# Designing a minibinder for Stage 0 sporulation protein A homolog

The target is Stage 0 sporulation protein A homolog, from Bacillota.

Target sequence: MNSEKKSQLKKILVVDDEDIIRDLMGEILTLLGYEPILCGSPVDSIQLYLERHDEISLIFIDMIMPEISGRQLFDEFMKIDPTKKVIVLSGYSMEHETQKLLEDGVSAFVQKPVSIKELSKIISENIG

Starting binder sequence: SMSPEIRRAYEFMEEISEELAPDLDEKERKVFSVLKRALERYARNPGNPGFPEFLEELLREIYEIVLERRRARR

Predicted starting complex, target first:
């Protein structure tokens, strides 16, 4: 019997309330050989992370979302499992805000739009 | 009417999709499908004037990845 054990793909959580961007990230990650876990609700993502943090290798969160900011979400994730690296995405220049987030422990900050080459590099540097 | 930048990106996407279509696998088809939706949404509600150019660069990167995946399969 052939082993069905190929290494399970590393799982990357993506929290972004914008459906087309979230879907694009998911399909790009799949194409790059990762398993995306997509969540469109930052509130729901807290429960998802509580239940599944041990299987998640890397987190992408959007900086601006309704109800809960990316910063607030980062803080909630770190309360649950601080061992996972968080990459924050922003759709605009964020020089001041970038410095504040990095000082607060965010692993990397990426300005959208991001090339696949840059995305692949950031993932490889942070996924473990 | 559609801006020249959006038209260029869409034409480029169609050209690449047509070139690759006989052998696209499910993952590859899905990424092109999402890119098409992104262009159509941007065409209806333009937000970032650089977005069509970004999508064109992204298409070029995806094309290279698909070619690499084909080489890995055979």
């Amino acid at each position: 019997m052939n082993s069905e054990k190929k290494s399970q793909l590393k799982k990357i959580l993506v929290v972004d309330d914008e459906d087309i961007i979230r879907d694009l990230m998911g399909e790009i990650l799949t194409l790059l050989g990762y398993e995306p876990i997509l969540c469109g609700s930052p509130v729901d993502s807290i429960q998802l992370y509580l239940e599944r943090h041990d299987e998640i290798s890397l987190i992408f969160i959007d900086m601006i979302m309704p109800e809960i900011s990316g910063r607030q979400l980062f803080d909630e994730f770190m309360k649950i499992d601080p061992t996972k690296k968080v990459i924050v995405l922003s759709g605009y220049s964020m020089e001041h805000e970038t410095q504040k987030l990095l000082e607060d422990g965010v692993s990397a900050f990426v300005q959208k739009p991001v090339s696949i080459k840059e995305l692949s590099k950031i993932i490889s540097e942070n996924i473990g | 009417s559609m801006s020249p930048e959006i038209r260029r990106a869409y034409e480029f996407m169609e050209e690449i999709s047509e070139e690759l279509a006989p052998d696209l696998d499910e993952k590859e088809r899905k990424v092109f499908s999402v890119l098409k939706r992104a262009l159509e949404r941007y065409a209806r509600n333009p937000g970032n004037p650089g977005f069509p150019e970004f999508l064109e660069e992204l298409l070029r990167e995806i094309y290279e990845i698909v070619l690499e995946r084909r080489r890995a399969r055979r």

All structures and outcomes here are computed predictions, and none comes from an experiment.

## Variant 1

Problem: What happens if the binder changes V to K at position 34 and E to W at position 61?

Solution: Predicted affinity falls sharply, so the starting design stays. Originally, V34 in helix 2 rests against target D23, L24 and E27, while E61 in helix 3 hydrogen-bonds to the backbone of target I116 and K117. Tryptophan cannot accept those bonds, but the variant has no reliable placement on the target, and either change could be responsible.

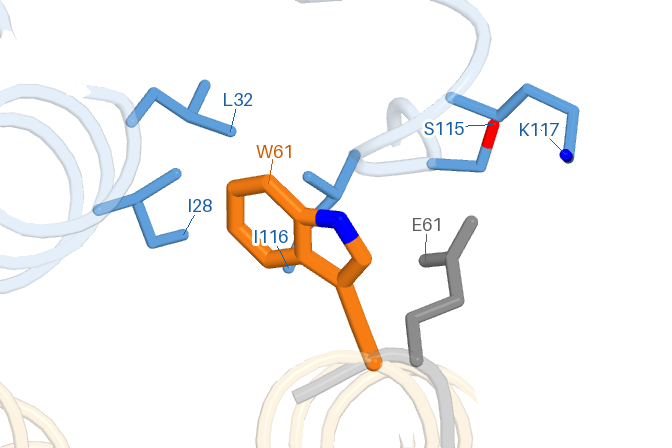
E to W at position 61, overlaid on the earlier pose, with the old side chain gray, the new one orange and target residues, including S115, I116 and K117, blue. Dashes in these pictures mark polar contacts in a single prediction; the text goes by what most predictions agree on, which may be fewer bonds.

## Variant 2

Problem: How does the binder fare with L to D at position 58?

Solution: Computed binding goes down. The leucine nestles against target L24, I28 and I116, whereas aspartate only grazes V114 and S115. A short, charged side chain probably suits this hydrophobic patch poorly.

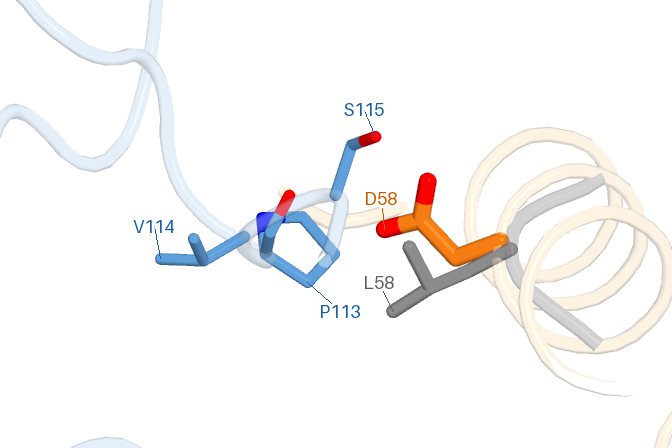
L to D at position 58 near target P113, V114 and S115, with the old binder overlaid on the new pose.

## Variant 3

Problem: What does A to V at position 38 do?

Solution: Predicted affinity holds about level, and alanine stays. Valine reaches target I20 and L24, where alanine only brushes I20. However, binder L58 loses its contact with target L24, which may cancel the gain.

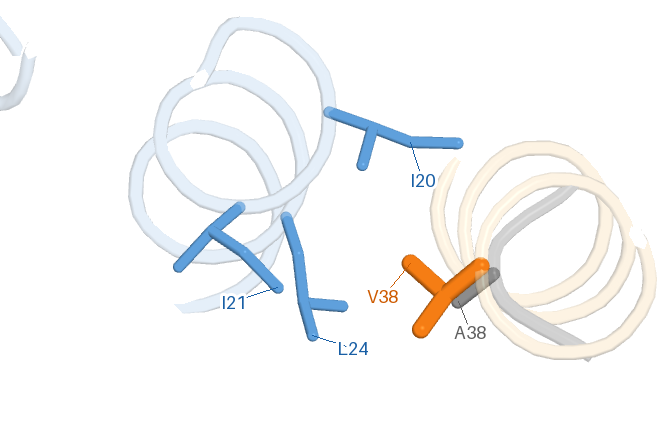
A to V at position 38, beside target I20, I21 and L24.

## Variant 4

Problem: What follows from K to R at position 27 together with E to K at position 28?

Solution: The pair is expected to hurt badly. Beforehand, binder K27 lies against target T30, and binder E28 skims target L31. The variant cannot be placed with confidence, so there are no new contacts to explain the loss.

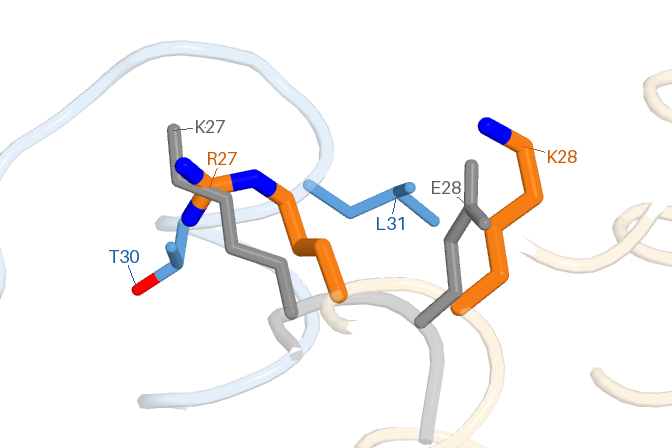
K to R at position 27 and E to K at position 28, near target T30 and L31.

## Variant 5

Problem: What about K to L at position 27 with A to F at position 38?

Solution: Predicted affinity rises, and this becomes the best design so far. Binder L27 keeps the contact with target T30 and adds L31. Farther along helix 2, F38 covers target I20, I21 and L24. Both plausibly bury more hydrophobic surface, though their contributions cannot be separated.

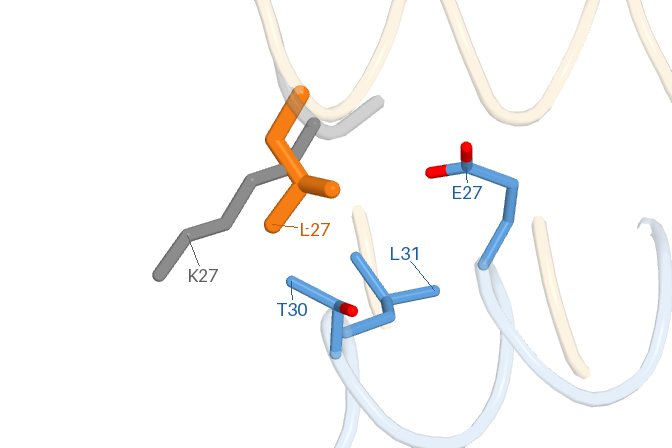
K to L at position 27, beside target E27, T30 and L31.

## Variant 6

Problem: How does the design respond to S to R at position 17?

Solution: Computed binding is essentially unchanged, and serine stays. Neither side chain makes lasting contact with the target from this site in helix 1, which probably explains the indifference.

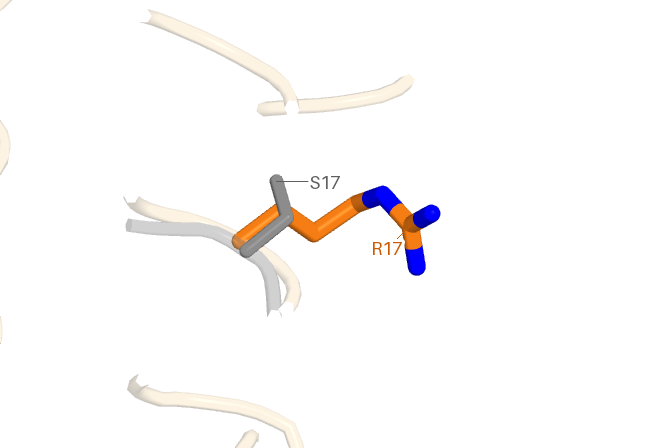
S to R at position 17, with no target residue near enough to draw.

## Variant 7

Problem: What comes of combining N to S at position 48, E to R at position 57 and L to F at position 58?

Solution: The combination is predicted to boost binding, and all three changes carry forward. Binder S48, in a loop, hydrogen-bonds to target E18, and binder R57 leans on target P113 and S115; neither predecessor has a steady contact. Binder F58 spans target L24, I28, S115 and I116, where leucine holds only I116.

The binder also shifts. Its V31 leaves target E27 for I28 and I116, its K30 meets target L31, and its L27 lets go of target T30. Better coverage of the hydrophobic patch may explain the gain, but no single change can claim it.

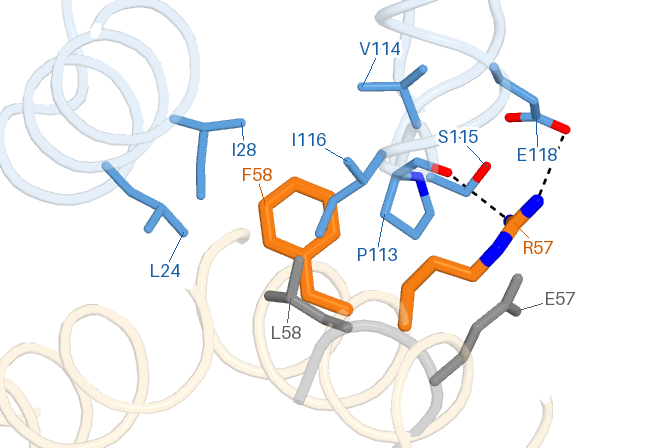
L to F at position 58 and E to R at position 57, with target L24, I28, P113, S115 and I116.

## Variant 8

Problem: Where does K to F at position 30 lead?

Solution: The change is predicted to diminish binding. Both side chains rest on target L31, so the contacts do not explain the difference.

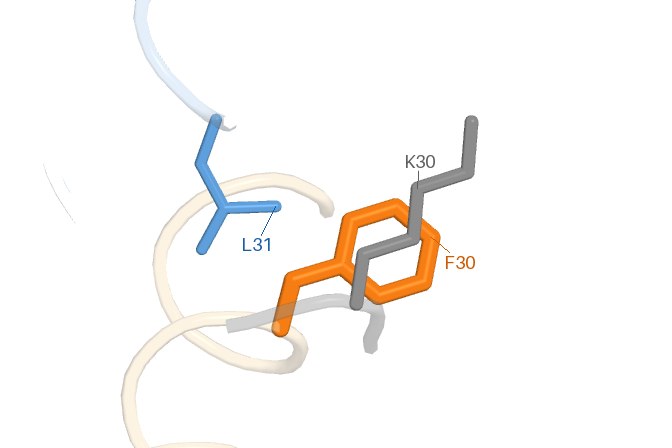
K to F at position 30, beside target L31.

## Variant 9

Problem: What is the effect of F to M at position 38?

Solution: Predicted affinity stays about the same, and phenylalanine is retained. Methionine preserves the contacts with target D23, L24 and E27, although both it and binder Y42 lose touch with target I20. Its long, flexible, nonpolar chain seems an adequate substitute for the ring.

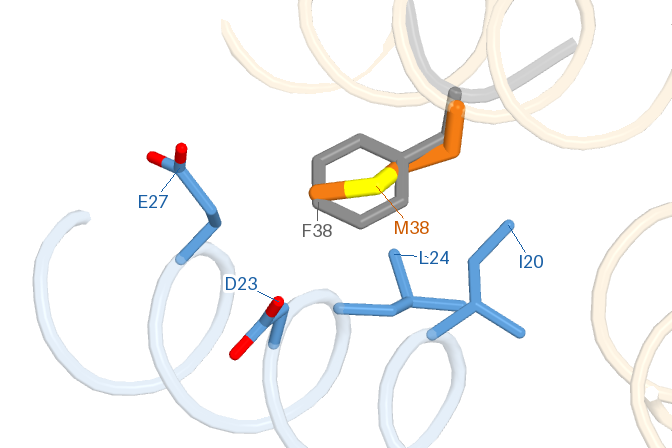
F to M at position 38, with target I20, D23, L24 and E27.

## Variant 10

Problem: How does F to Q at position 54 turn out?

Solution: Computed binding goes up, making this the best design so far. Phenylalanine lies against target I21, K112, P113 and V114. Glutamine keeps P113 and hydrogen-bonds to the backbone of V114, while binder F51 takes over the contact with target I21. The likely benefit is that a backbone polar group gains a partner while the nearby hydrophobic surface stays covered.

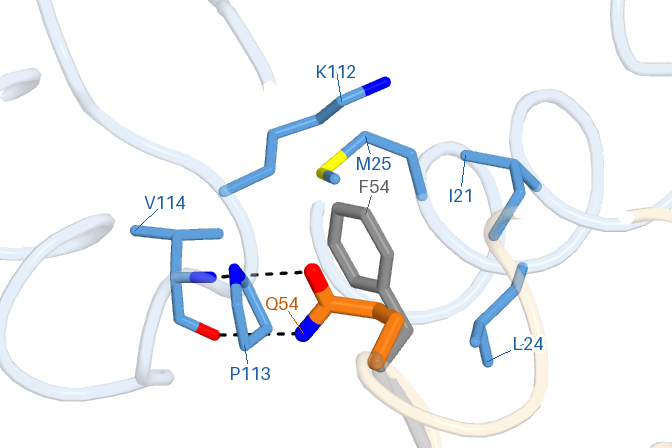
F to Q at position 54, near target I21, K112, P113 and V114.

## Variant 11

Problem: What should we expect from F to H at position 38?

Solution: Predicted affinity falls steeply. Histidine keeps target D23 and L24 and hydrogen-bonds to E27, but gives up I20. Binder Y42 also loses target I20, and binder R41 no longer nestles against target D23. The polar ring probably covers this surface less well, and even a new salt bridge from binder R57 to target E118 does not compensate.

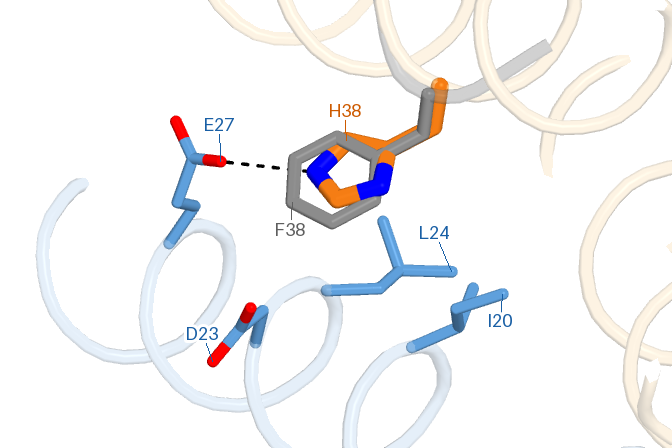
F to H at position 38, with target I20, D23, L24 and E27.

## Variant 12

Problem: What happens with R to F at position 41?

Solution: This change is expected to hurt greatly. Arginine lies along target I20 and forms a salt bridge with D23. Phenylalanine touches target E18 and I20 but cannot pair with a charge. The binder shifts, also breaking the bridge from its R37 to target E27, which suggests that R41 helps hold helix 2 in place.

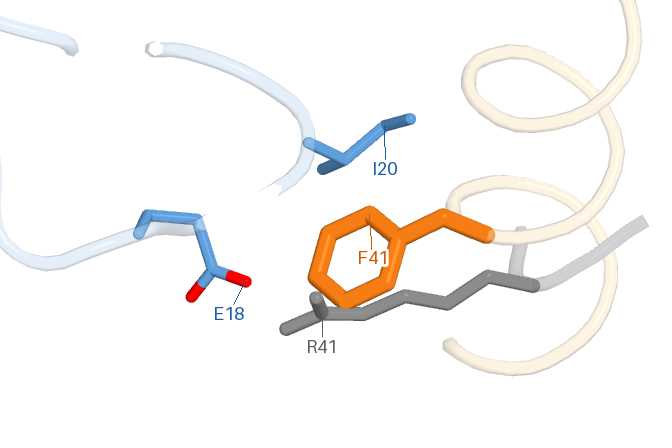
R to F at position 41 near target E18 and I20, with the old binder overlaid on the new pose.

## Variant 13

Problem: How do L to F at position 27, F to M at position 51 and F to L at position 58 fare together?

Solution: Computed binding goes down markedly. Binder position 27 still meets target L31, but position 51 loses target L24. Position 58 keeps only target L24, surrendering I28, V114, S115 and I116. That retreat is a plausible cause, though it is not tested alone.

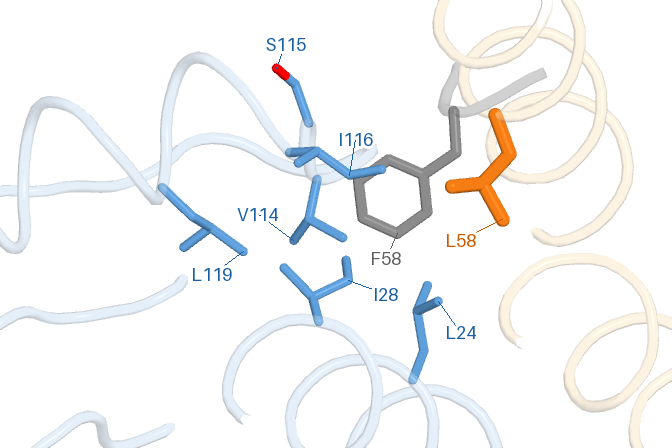
F to L at position 58, with target L24, I28, V114, S115 and I116.

## Variant 14

Problem: What results from R to L at position 41 plus E to A at position 61?

Solution: The pair is predicted to diminish binding severely, and no dependable pose emerges. Leucine cannot reproduce the salt bridge to target D23, nor alanine the hydrogen bonds to the backbone of target I116 and K117. Either loss, or both, may matter.

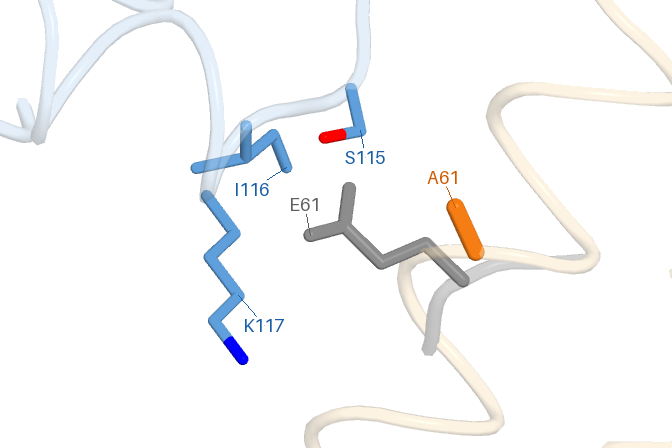
E to A at position 61, overlaid on the earlier pose beside target S115, I116 and K117.

## Variant 15

Problem: What does L to A at position 35 bring?

Solution: Predicted affinity falls a long way. Leucine only brushes target L24, and alanine has no stable contact. Yet the binder moves, separating its K30, V31 and R37 from target L31, I116 and E27, respectively. Leucine may therefore support the interface indirectly, perhaps through packing within the binder.

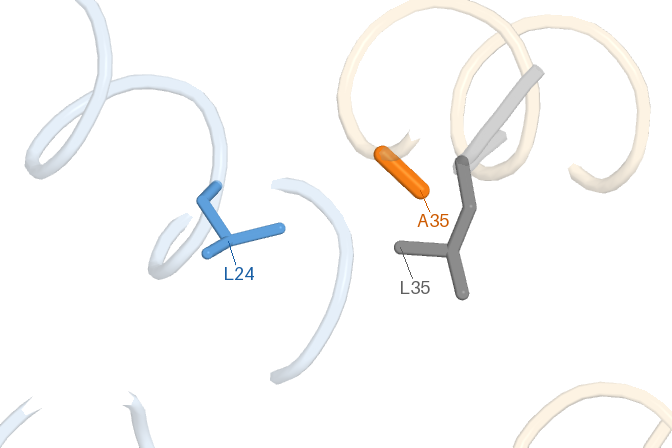
L to A at position 35, beside target L24.

## Variant 16

Problem: What if we combine V to T at position 34, L to V at position 35 and Y to V at position 42?

Solution: Together they are expected to hurt substantially. Binder T34 adds contacts with target D23 and L24 and a hydrogen bond to E27. Binder V35 still just skims target L24, while V42 loses tyrosine's contact with target I20. The pose shifts, and binder R37 trades target E27 for D23. The new arrangement seems less favorable, but the cause cannot be pinned on one change.

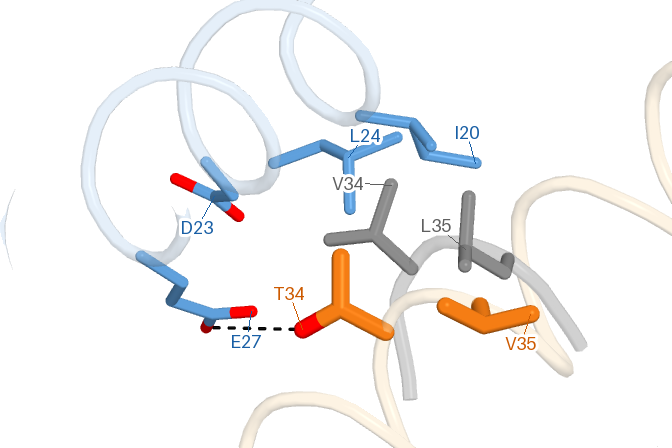
V to T at position 34 and L to V at position 35 near target I20, D23, L24 and E27, with the old binder overlaid on the new pose.

## Variant 17

Problem: How does the binder respond to F to L at position 38?

Solution: Computed binding goes down sharply. Leucine holds target I20 but loses D23, L24 and E27, and the binder slips, taking its V31 off target I116. Since methionine is tolerated here, reach and shape probably matter alongside hydrophobicity.

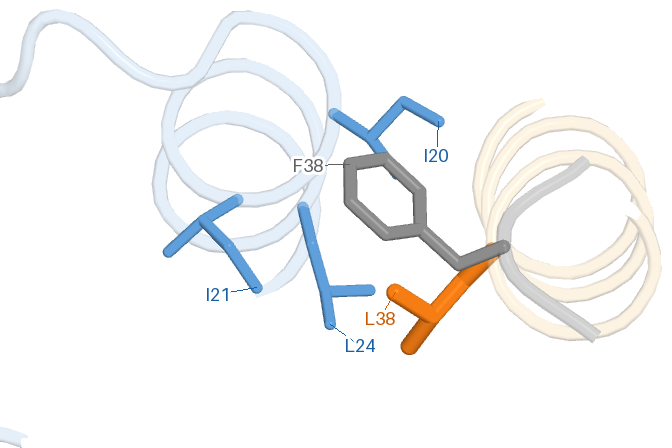
F to L at position 38 near target I20, I21 and L24, with the old binder overlaid on the new pose.

## Variant 18

Problem: What follows from L to F at position 35 with F to Y at position 51?

Solution: Predicted affinity falls heavily. Position 35 still only grazes target L24, but position 51 abandons target I20, I21 and L24 for P113 as the pose shifts. Tyrosine's hydroxyl may be costly to bury, or the ring at position 35 may crowd the binder.

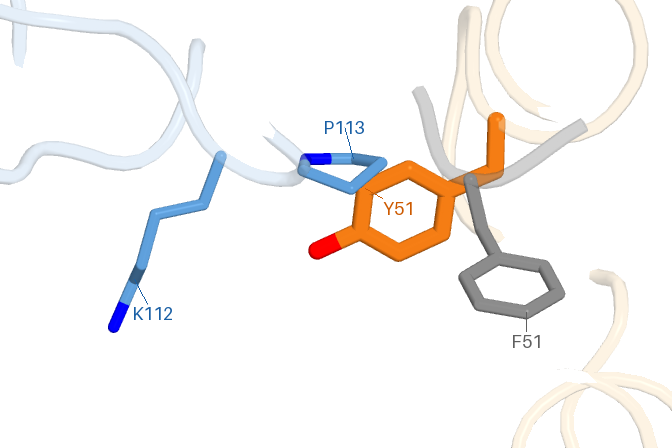
F to Y at position 51 near target K112 and P113, with the old binder overlaid on the new pose.

## Variant 19

Problem: What is the effect of L to Y at position 35?

Solution: The change is predicted to diminish binding greatly. Tyrosine exchanges a faint contact with target L24 for one with I116. Meanwhile, binder F51 loses target I21, and binder F58 loses target I28 and S115. The bulkier residue probably disturbs those rings; with alanine also unfavorable, the site seems to need a closely fitting side chain.

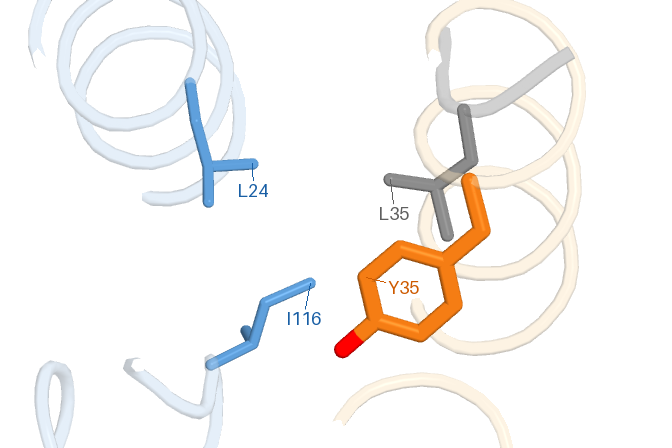
L to Y at position 35, with target L24 and I116.

## What this target wants from a binder

The best design overall is variant 10, with predicted binding far stronger than at the start. It carries K to L at position 27, A to F at position 38, N to S at position 48, F to Q at position 54, E to R at position 57 and L to F at position 58.

Final binder sequence: SMSPEIRRAYEFMEEISEELAPDLDELERKVFSVLKRFLERYARNPGSPGFPEQLERFLREIYEIVLERRRARR

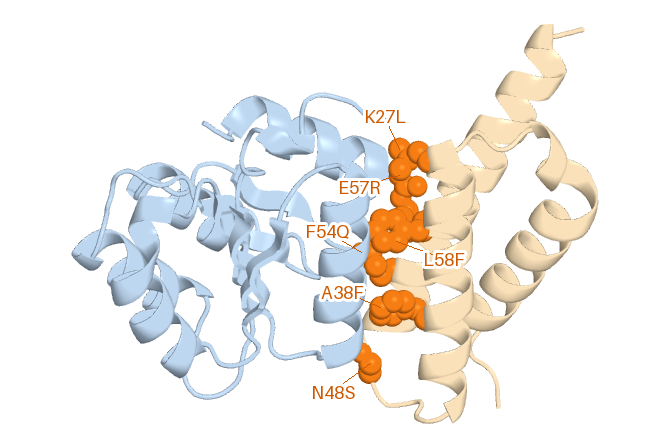
The whole final complex, with the target pale blue, the binder pale orange and side chains that differ from the start as orange spheres.

The predictions favor broad nonpolar coverage of target I20, I21, L24, I28, L31 and I116 by binder helices 2 and 3. Phenylalanines at binder positions 38, 51 and 58 supply much of it, flanked by L27, V31 and Y42. The evidence is most direct at position 38, where methionine also serves. Beside these residues, leucine is the preferred choice tried at position 35, despite scarcely meeting the target.

Around that patch, the predictions favor specific polar partners. Binder R37 and R41 pair with target E27 and D23, and binder S48 hydrogen-bonds to target E18. Binder Q54 and E61 engage the target backbone at V114 and at I116 and K117, respectively. Of these, R41 and Q54 are supported by single changes.

The predictions argue against aspartate at binder position 58, histidine or leucine at 38, phenylalanine at 30 or 41, and much smaller or larger residues at 35. They also favor preserving the pose that puts binder V31 on target I116, since every variant that loses this contact fares far worse.